Researcher: The target is a DUF3253 domain-containing protein from a Solirubrobacterales bacterium: MATHSYIEAGIEEIVRVLRGSRVLTRQRLDEALNASDWPDGMFEAALRRAVEQGRVRRLQDGLLEIGSDEWV

The starting antibody Fv, with heavy (HC) and light (LC) chains each numbered sequentially, is: VH: EVQLVESGGGLMRPGGSLKLSCAASGFTFSDYPMSWVRQTPEKRLEWVAYITSLGSNKYYADTEKGRFTISRDNAKNTLYLQLSSLKIEDTAMYYCVRDTIFGTGPHYWGQGTSVTVSS VL: DIKMTQSPSSMYASLGERVTFTCKASQDIGRVLSWFQQRPGKSPKTLIYRASNLGDGVPSRFSGSGSGQDYSLTISSLEYEDMGVYFCLQLRNFPPTFGGGTKLELK

This is the structural model for those sequences.
């Protein structure tokens, strides 16, 4: 039996918060989502996946920006 | 205060269809993932479906095998569950649940709406 | 799927007694576990989330503990309103799965 994770739900939460704020520091994003309470490694995996998908962009100095295709 | 009010339950024959609704208030609906959880006549709790805050991702229990569709209308603060091809085994109290991402907060439960499937 | 086992299915206790419920997961769930109370005729209510955090408005006589596969809910001093069924739920992996519940009855 395969065990599955909710990584797509995590990605959507990151995108949701960044849509509201457009640009956040990594610290502000972590605070908004209580990232320390996520399962070990899940927040980093979700953020990495969101960046790989172009839904989030990494900027200089730890800033994170909503991807241009996520504008509504 | 968080309030979740389900409606749309009833008595159905096998093979029938039914759409459940859940009106949400007392919180920002679009900030939260939502679920449907059912309680069988034997009082066992079974998760049925989960929808993410923005509605982009939906997850379903294997037992419904494509017969149910979860959806949400964030403009109307309403969660839905479309039940199709109903079976006697689907008889249960259906609860609307404000869910969490990875258990990072408490669940909030509605009062439930009853679905009875009998021939 | 992760199986959640609660036993026994029912127990009896006296007012003022310390009561402990247990829940065992079939694999490590990393403390991503919630406890719910269902009083007779009512909807479930969250008592504990993330193994040890109290839900909103939950009396301090309730506490949760555990890690890995083994988790406990404790009522430090039983009160009449604590009668009902207690369920655990894991949210570590899809699908979320509930334990079968433990019914608490007054002696």
């Amino acid at each position: 039996m395969a065990t599955h994770s909710y990584i797509e739900a995590g990605i959507e939460e990151i995108v949701r918060v960044l849509r509201g704020s457009r640009v956040l520091t990594r610290q502000r994003l972590d605070e908004a989502l209580n990232a320390s309470d996520w399962p070990d490694g899940m927040f980093e995996a979700a953020l990495r996946r969101a960046v790989e998908q172009g839904r989030v962009r990494r900027l200089q100095d730890g800033l994170l920006e909503i991807g241009s295709d996520e504008w509504v | 205060e968080v309030q979740l009010v389900e409606s749309g339950g009833g008595l159905m024959r096998p093979g029938g269809s039914l759409k459940l609704s859940c009106a949400a208030s007392g919180f920002t609906f679009s900030d939260y993932p939502m679920s449907w959880v059912r309680q069988t006549p034997e009082k066992r709790l079974e998760w049925v479906a989960y929808i993410t805050s923005l509605g982009s991702n939906k997850y379903y229990a294997d037992t419904e095998k494509g017969r149910f569709t979860i959806s949400r209308d964030n403009a109307k603060n309403t969660l839905y569950l479309q039940l199709s091809s109903l079976k006697i085994e689907d008889t249960a109290m259906y609860y609307c649940v404000r869910d969490t991402i990875f258990g990072t907060g408490p669940h909030y439960w509605g009062q439930g709406t009853s679905v009875t499937v009998s021939s | 799927d992760i199986k959640m086992t609660q036993s026994p299915s029912s127990m009896y206790a006296s007012l003022g007694e310390r009561v402990t419920f247990t829940c065992k997961a079939s694999q490590d769930i990393g403390r991503v576990l919630s406890w719910f109370q269902q009083r007779p005729g009512k909807s479930p209510k969250t008592l504990i989330y993330r193994a040890s955090n109290l839900g909103d408005g939950v009396p301090s006589r309730f506490s949760g503990s555990g890690s890995g596969q083994d988790y406990s809910l404790t009522i430090s001093s039983l009160e009449y309103e604590d009668m009902g069924v207690y369920f655990c739920l894991q949210l570590r992996n899809f699908p979320p799965t509930f334990g079968g519940g433990t019914k608490l009855e007054l002696k």

How does it sit?

Modeller: HC CDR-H2 hydrogen-bonds to the target's helical Glu12 and Glu13, while HC Asp31 pairs with Arg16. CDR-H3 and CDR-L3 cover a hydrophobic patch around target Tyr6, Trp38 and Pro39, and LC Arg50 meets Asp37. Every structure and outcome here is computed, not measured.

Researcher: How does glutamate in place of HC Ser56 affect binding?

Modeller: It probably far outperforms the starting design, and becomes the parent sequence. This CDR-H2 position keeps its backbone hydrogen bond to target Glu12 and adds salt bridges to Arg19 and Arg55, which apparently outweigh repulsion from Glu12 and Glu70.

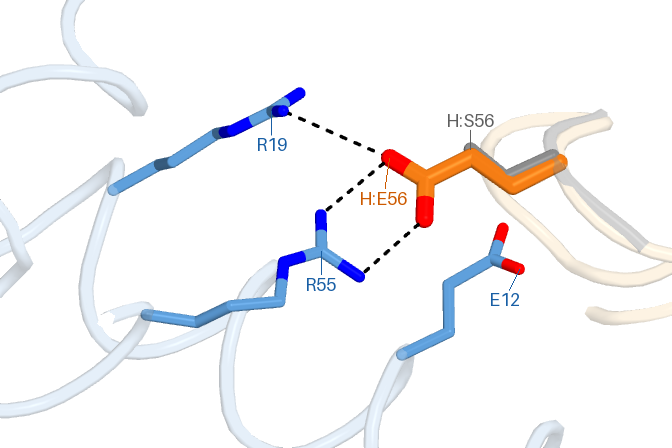
Glutamate in place of HC Ser56 beside Glu12, Arg19 and Arg55, with the old side chain gray, the new orange and target residues blue. Here and below, any dashes link polar atoms that lie close in one sampled model; the text follows the consensus of the predictions, so the two can differ.

Researcher: Is there a gain with leucine in place of both HC Ile101 and Gly105, glutamine in place of LC Gly30 and valine in place of LC Leu33?

Modeller: Yes, a predicted gain, and all are kept. In CDR-H3, Leu101 reaches target Tyr6 and Trp38 as well as Ala9 and Glu13, plausibly filling the patch better. Leu105 and Gln30 only graze the target and Val33 makes no lasting contact, but no replacement can be credited alone.

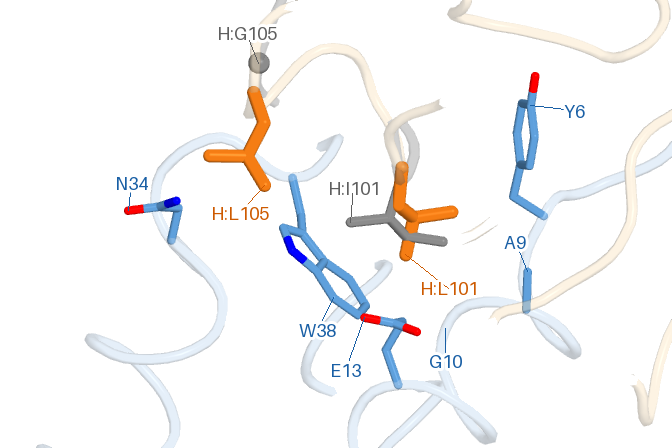
Leucines in place of HC Ile101 and Gly105, with target Tyr6, Ala9, Glu13, Asn34 and Trp38.

Researcher: Do glutamine in place of HC Ser30, lysine in place of HC Gly55 and tyrosine in place of LC Arg50 strengthen or weaken binding?

Modeller: They are predicted to weaken it greatly, and no reliable bound structure emerges. Tyrosine cannot reproduce Arg50's salt bridge to target Asp37, and lysine might disturb the loop around Glu12, but the cause is unresolved.

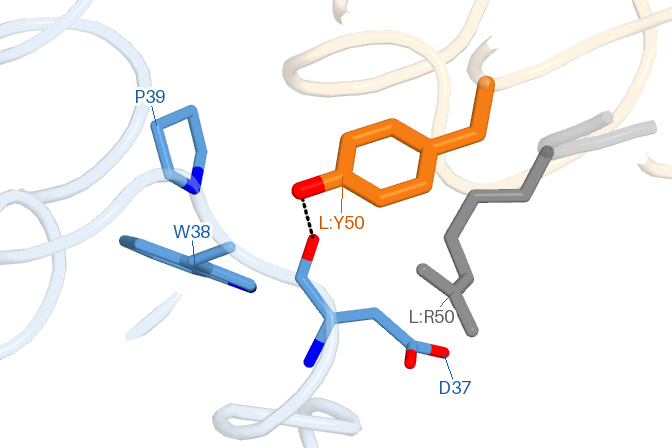
Tyrosine in place of LC Arg50, with target Asp37, Trp38 and Pro39.

Researcher: Describe binding with lysine in place of LC Asn53, tyrosine in place of LC Arg92 and alanine in place of LC Pro96.

Modeller: It is modelled as tighter, making this the parent sequence. Lys53 in CDR-L2, previously unengaged, takes over the salt bridge to target Asp37 from LC Arg50. Tyr92 still rests on Pro39, Ala96 still brushes Tyr6, and LC Gln30 settles against Pro39 and Asp40. Their separate contributions are unknown.

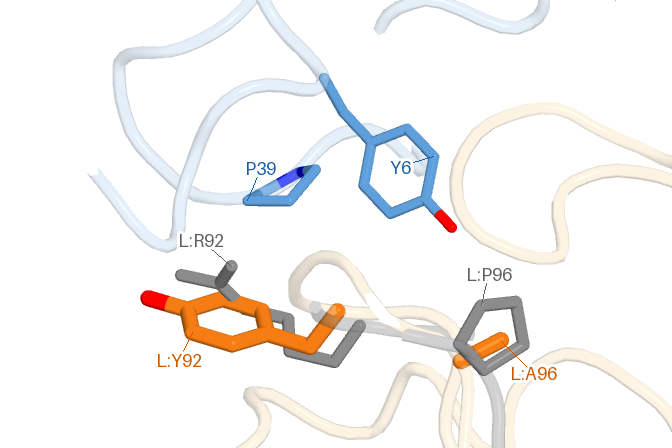
Tyrosine in place of LC Arg92 and alanine in place of LC Pro96, with target Tyr6 and Pro39.

Researcher: Evaluate glycine in place of HC Asp31, with tyrosine in place of both HC Gly55 and Phe102.

Modeller: This probably underperforms the parent sequence. Both tyrosines preserve their positions' contacts, so the likeliest cost is the salt bridge from CDR-H1 to target Arg16, which glycine cannot make.

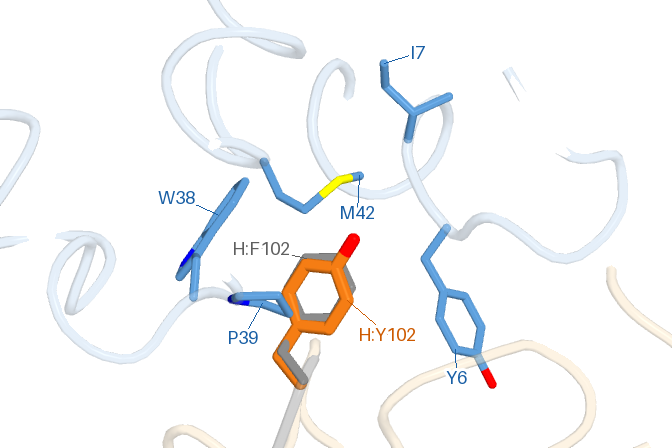
Tyrosine in place of HC Phe102, with target Tyr6, Trp38, Pro39 and Met42.

Researcher: Does valine in place of LC Asn93 gain binding?

Modeller: No, predicted binding is neutral, so asparagine stays. It skims target Thr3, His4 and Tyr6, whereas valine leans on His4, apparently to little effect.

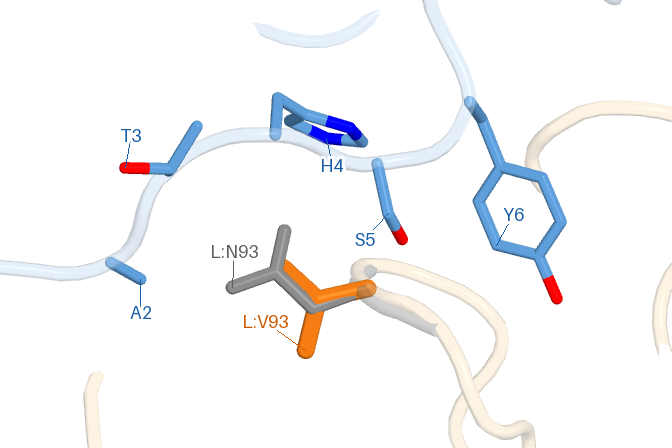
Valine in place of LC Asn93, with target Thr3, His4 and Tyr6.

Researcher: Is binding stronger or weaker with proline in place of HC Leu54, tyrosine in place of HC Phe102 and threonine in place of LC Phe94?

Modeller: Neither; predicted binding stays about the same, and the parent sequence stands. Proline gives up Leu54's contact with target Arg16, and CDR-H2 loses hydrogen bonds to Glu12 and Glu13. Thr94 adds backbone bonds with His4, perhaps compensating, while Tyr102 packs as phenylalanine does.

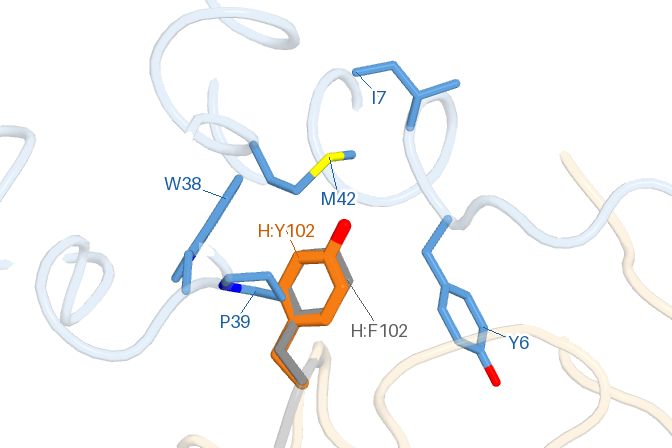
Tyrosine in place of HC Phe102, with target Tyr6, Trp38, Pro39 and Met42.

Researcher: How does the Fv bind with alanine in place of HC Leu54, phenylalanine in place of HC Leu101 and proline in place of HC Phe102?

Modeller: Much more weakly, as modelled. Ala54 loses target Glu12, and Pro102 retains Tyr6 but abandons Trp38, Pro39 and Met42. Phe101 reaches part of that surface, seemingly too little to offset the losses.

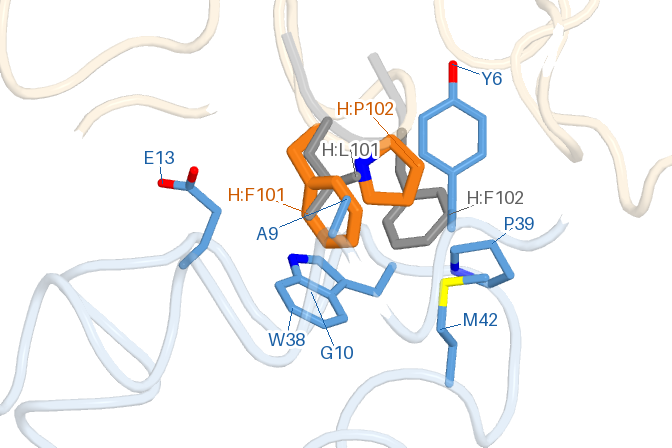
Phenylalanine in place of HC Leu101 and proline in place of HC Phe102, with target Tyr6, Trp38, Pro39 and Met42.

Researcher: Evaluate glutamate in place of HC Leu54.

Modeller: It probably falls far below the parent sequence. Glutamate pairs with target Arg19 but gives up leucine's packing on Glu12 and Arg16, and HC Thr52 and Gly55 lose their bonds to Glu12. An acid here seems to unseat the loop from that carboxylate.

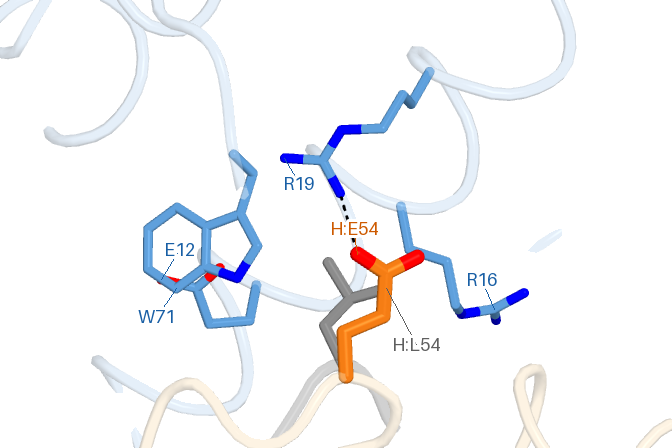
Glutamate in place of HC Leu54, with target Glu12, Arg16 and Arg19.

Researcher: Is there a gain from alanine in place of HC Thr52, tyrosine in place of HC Ser53 and valine in place of HC Leu105?

Modeller: No, a large loss is predicted. The hydrogen bonds from Thr52 to target Glu12 and Ser53 to Glu13 disappear, and HC Leu54 leaves Glu12. Tyr53's new hold on Glu12 and Arg16 appears a poor exchange. Position 105 remains marginal.

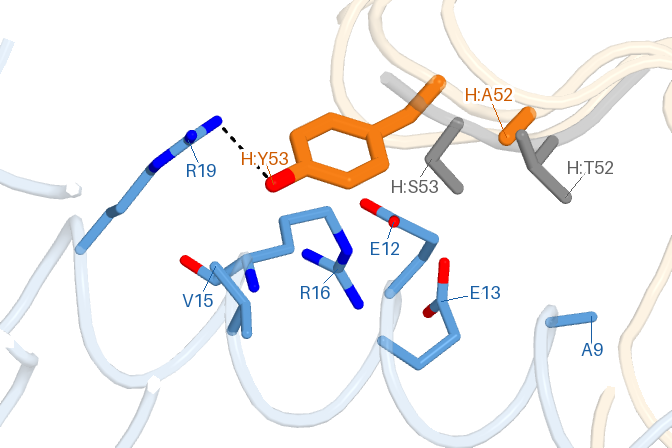
Alanine in place of HC Thr52 and tyrosine in place of HC Ser53, with target Glu12, Glu13 and Arg16.

Researcher: Does glycine in place of LC Ala96 strengthen or weaken binding?

Modeller: Neither; the prediction hardly moves, and alanine stays. Both merely brush target Tyr6, so the methyl group probably contributes little.

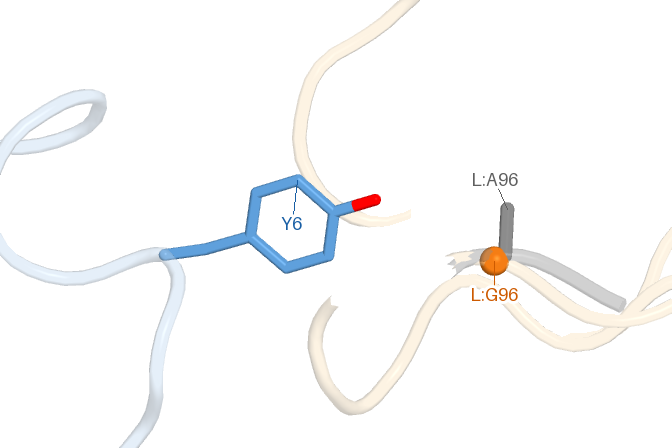
Glycine in place of LC Ala96, with target Tyr6.

Researcher: Describe binding with phenylalanine in place of HC Leu101, leucine in place of LC Val33 and arginine in place of both LC Lys53 and Tyr92.

Modeller: It is predicted to be weaker. Phe101 trades target Tyr6 for Gly10 and Met42, and HC Phe102 loses Trp38, suggesting crowding. The arginines maintain the Asp37 and Pro39 contacts, and Leu33 stays unengaged. LC Gln30 also leaves Pro39, so the cause is uncertain.

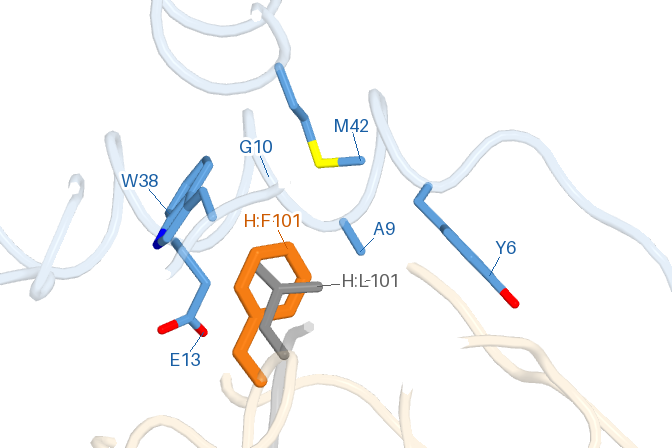
Phenylalanine in place of HC Leu101, with target Tyr6, Gly10, Trp38 and Met42.

Researcher: Evaluate tyrosine in place of HC Thr52, lysine in place of HC Asn57, serine in place of HC Tyr59 and histidine in place of LC Asn93.

Modeller: This probably does far worse, with no dependable placement on the target. Thr52 and Asn57 hydrogen-bond to target Glu12 in the parent sequence, and Tyr59 to Ser5. Larger side chains may not fit around Glu12.

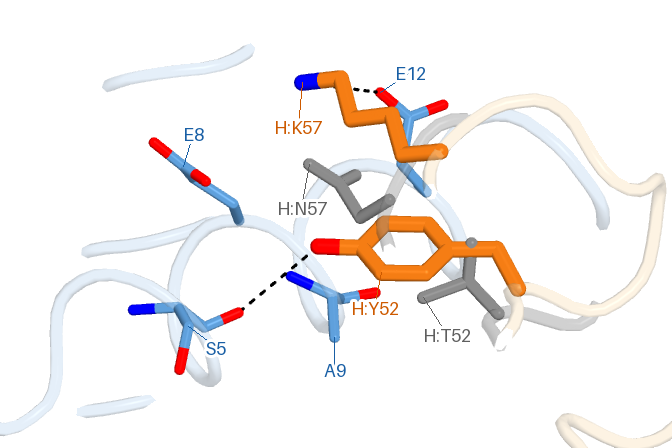
Tyrosine in place of HC Thr52 and lysine in place of HC Asn57, with target Glu8, Ala9 and Glu12.

Researcher: Is binding gained with lysine in place of HC Thr52, valine in place of HC Thr104, asparagine in place of HC Leu105 and phenylalanine in place of LC Tyr92?

Modeller: No, predicted binding drops sharply, and the complex is too uncertain to interpret. Thr104's contacts with target Asn34 and Asp37 could matter. However, every variant lacking Thr52 fares badly, hinting that Glu12 prefers a compact hydroxyl there even to a positive charge.

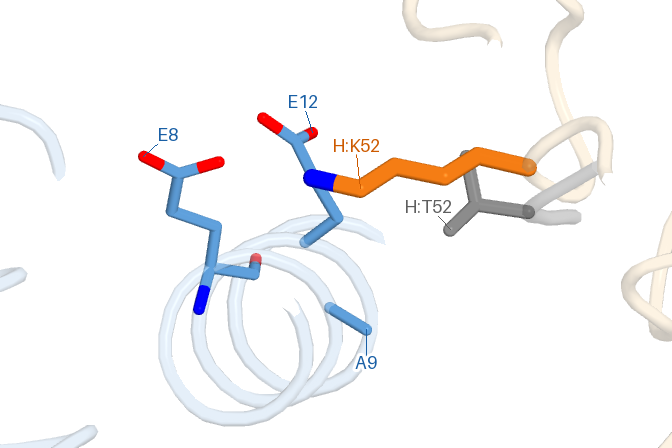
Lysine in place of HC Thr52, with target Glu8, Ala9 and Glu12.

Researcher: Does asparagine in place of LC Leu91 strengthen or weaken binding?

Modeller: It is predicted to strengthen it, and joins the parent sequence. Both residues only skim target Tyr6, so direct contact does not explain this. HC Y59's ring now meets Tyr6 and LC Phe94 meets Ser5, suggesting an indirect adjustment.

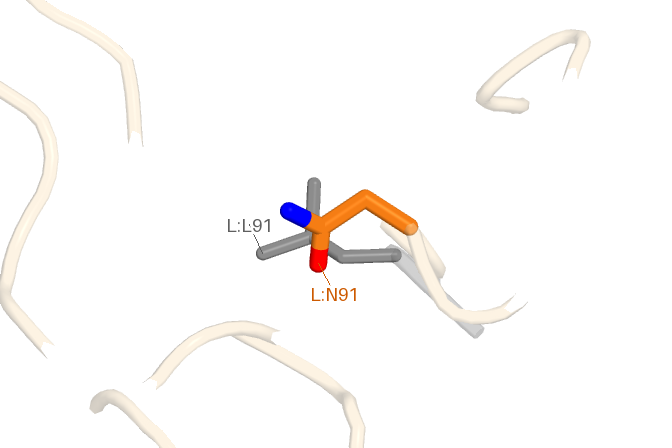
Asparagine in place of LC Leu91, with no target residue near enough to draw.

Researcher: Describe binding with histidine in place of HC Tyr50, lysine in place of HC Tyr59, proline in place of HC Leu101 and leucine in place of LC Tyr92.

Modeller: It is expected to be much weaker. Lys59 loses tyrosine's hold on target Tyr6 and Ala9, and Pro101 retains only Glu13. His50 and Leu92 keep their contacts, so the thinner hydrophobic cover at 59 and 101 is the likely cost.

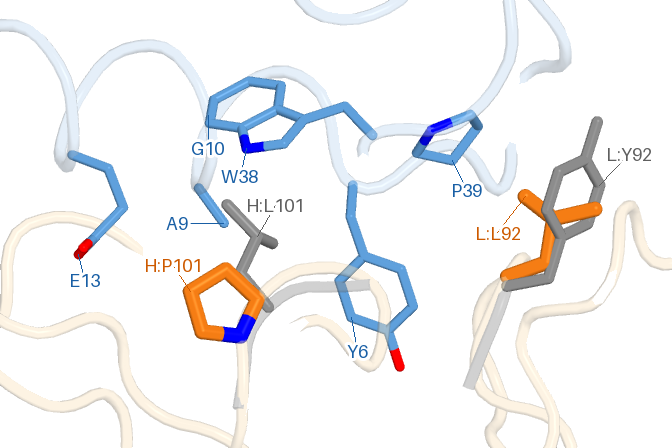
Proline in place of HC Leu101 and leucine in place of LC Tyr92, with target Tyr6, Ala9, Glu13, Trp38 and Pro39.

Researcher: Which design is best overall?

Modeller: The one combining HC Glu56, Leu101 and Leu105 with LC Gln30, Val33, Lys53, Asn91, Tyr92 and Ala96, predicted to bind far better than the start: VH: EVQLVESGGGLMRPGGSLKLSCAASGFTFSDYPMSWVRQTPEKRLEWVAYITSLGENKYYADTEKGRFTISRDNAKNTLYLQLSSLKIEDTAMYYCVRDTLFGTLPHYWGQGTSVTVSS VL: DIKMTQSPSSMYASLGERVTFTCKASQDIQRVVSWFQQRPGKSPKTLIYRASKLGDGVPSRFSGSGSGQDYSLTISSLEYEDMGVYFCLQNYNFPATFGGGTKLELK

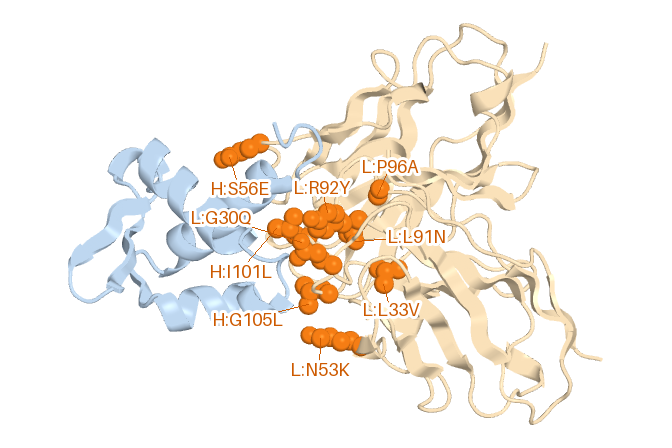
The final complex, with the target pale blue, the binder pale orange and side chains that differ from the start as orange spheres.

Researcher: What does this target want from a binder?

Modeller: The predictions favor a CDR-H2 that hydrogen-bonds to target Glu12 and Glu13, using compact polar HC Thr52, Ser53 and Asn57, with nonpolar Leu54 alongside. They favor acids at HC 56, facing Arg19 and Arg55, and HC 31, facing Arg16, plus an LC cation near Asp37. The surface around target Tyr6, Ala9, Trp38 and Pro39 suits leucine at HC 101 and aromatics at HC 59 and 102. Asparagine is preferred to leucine at LC 91, while LC 93 and 96 tolerate the small changes tried.

The clearest thing to avoid is glutamate at HC 54. Replacing HC Thr52, or putting proline at HC 101 or 102, also looks costly, although that evidence comes only from combined replacements.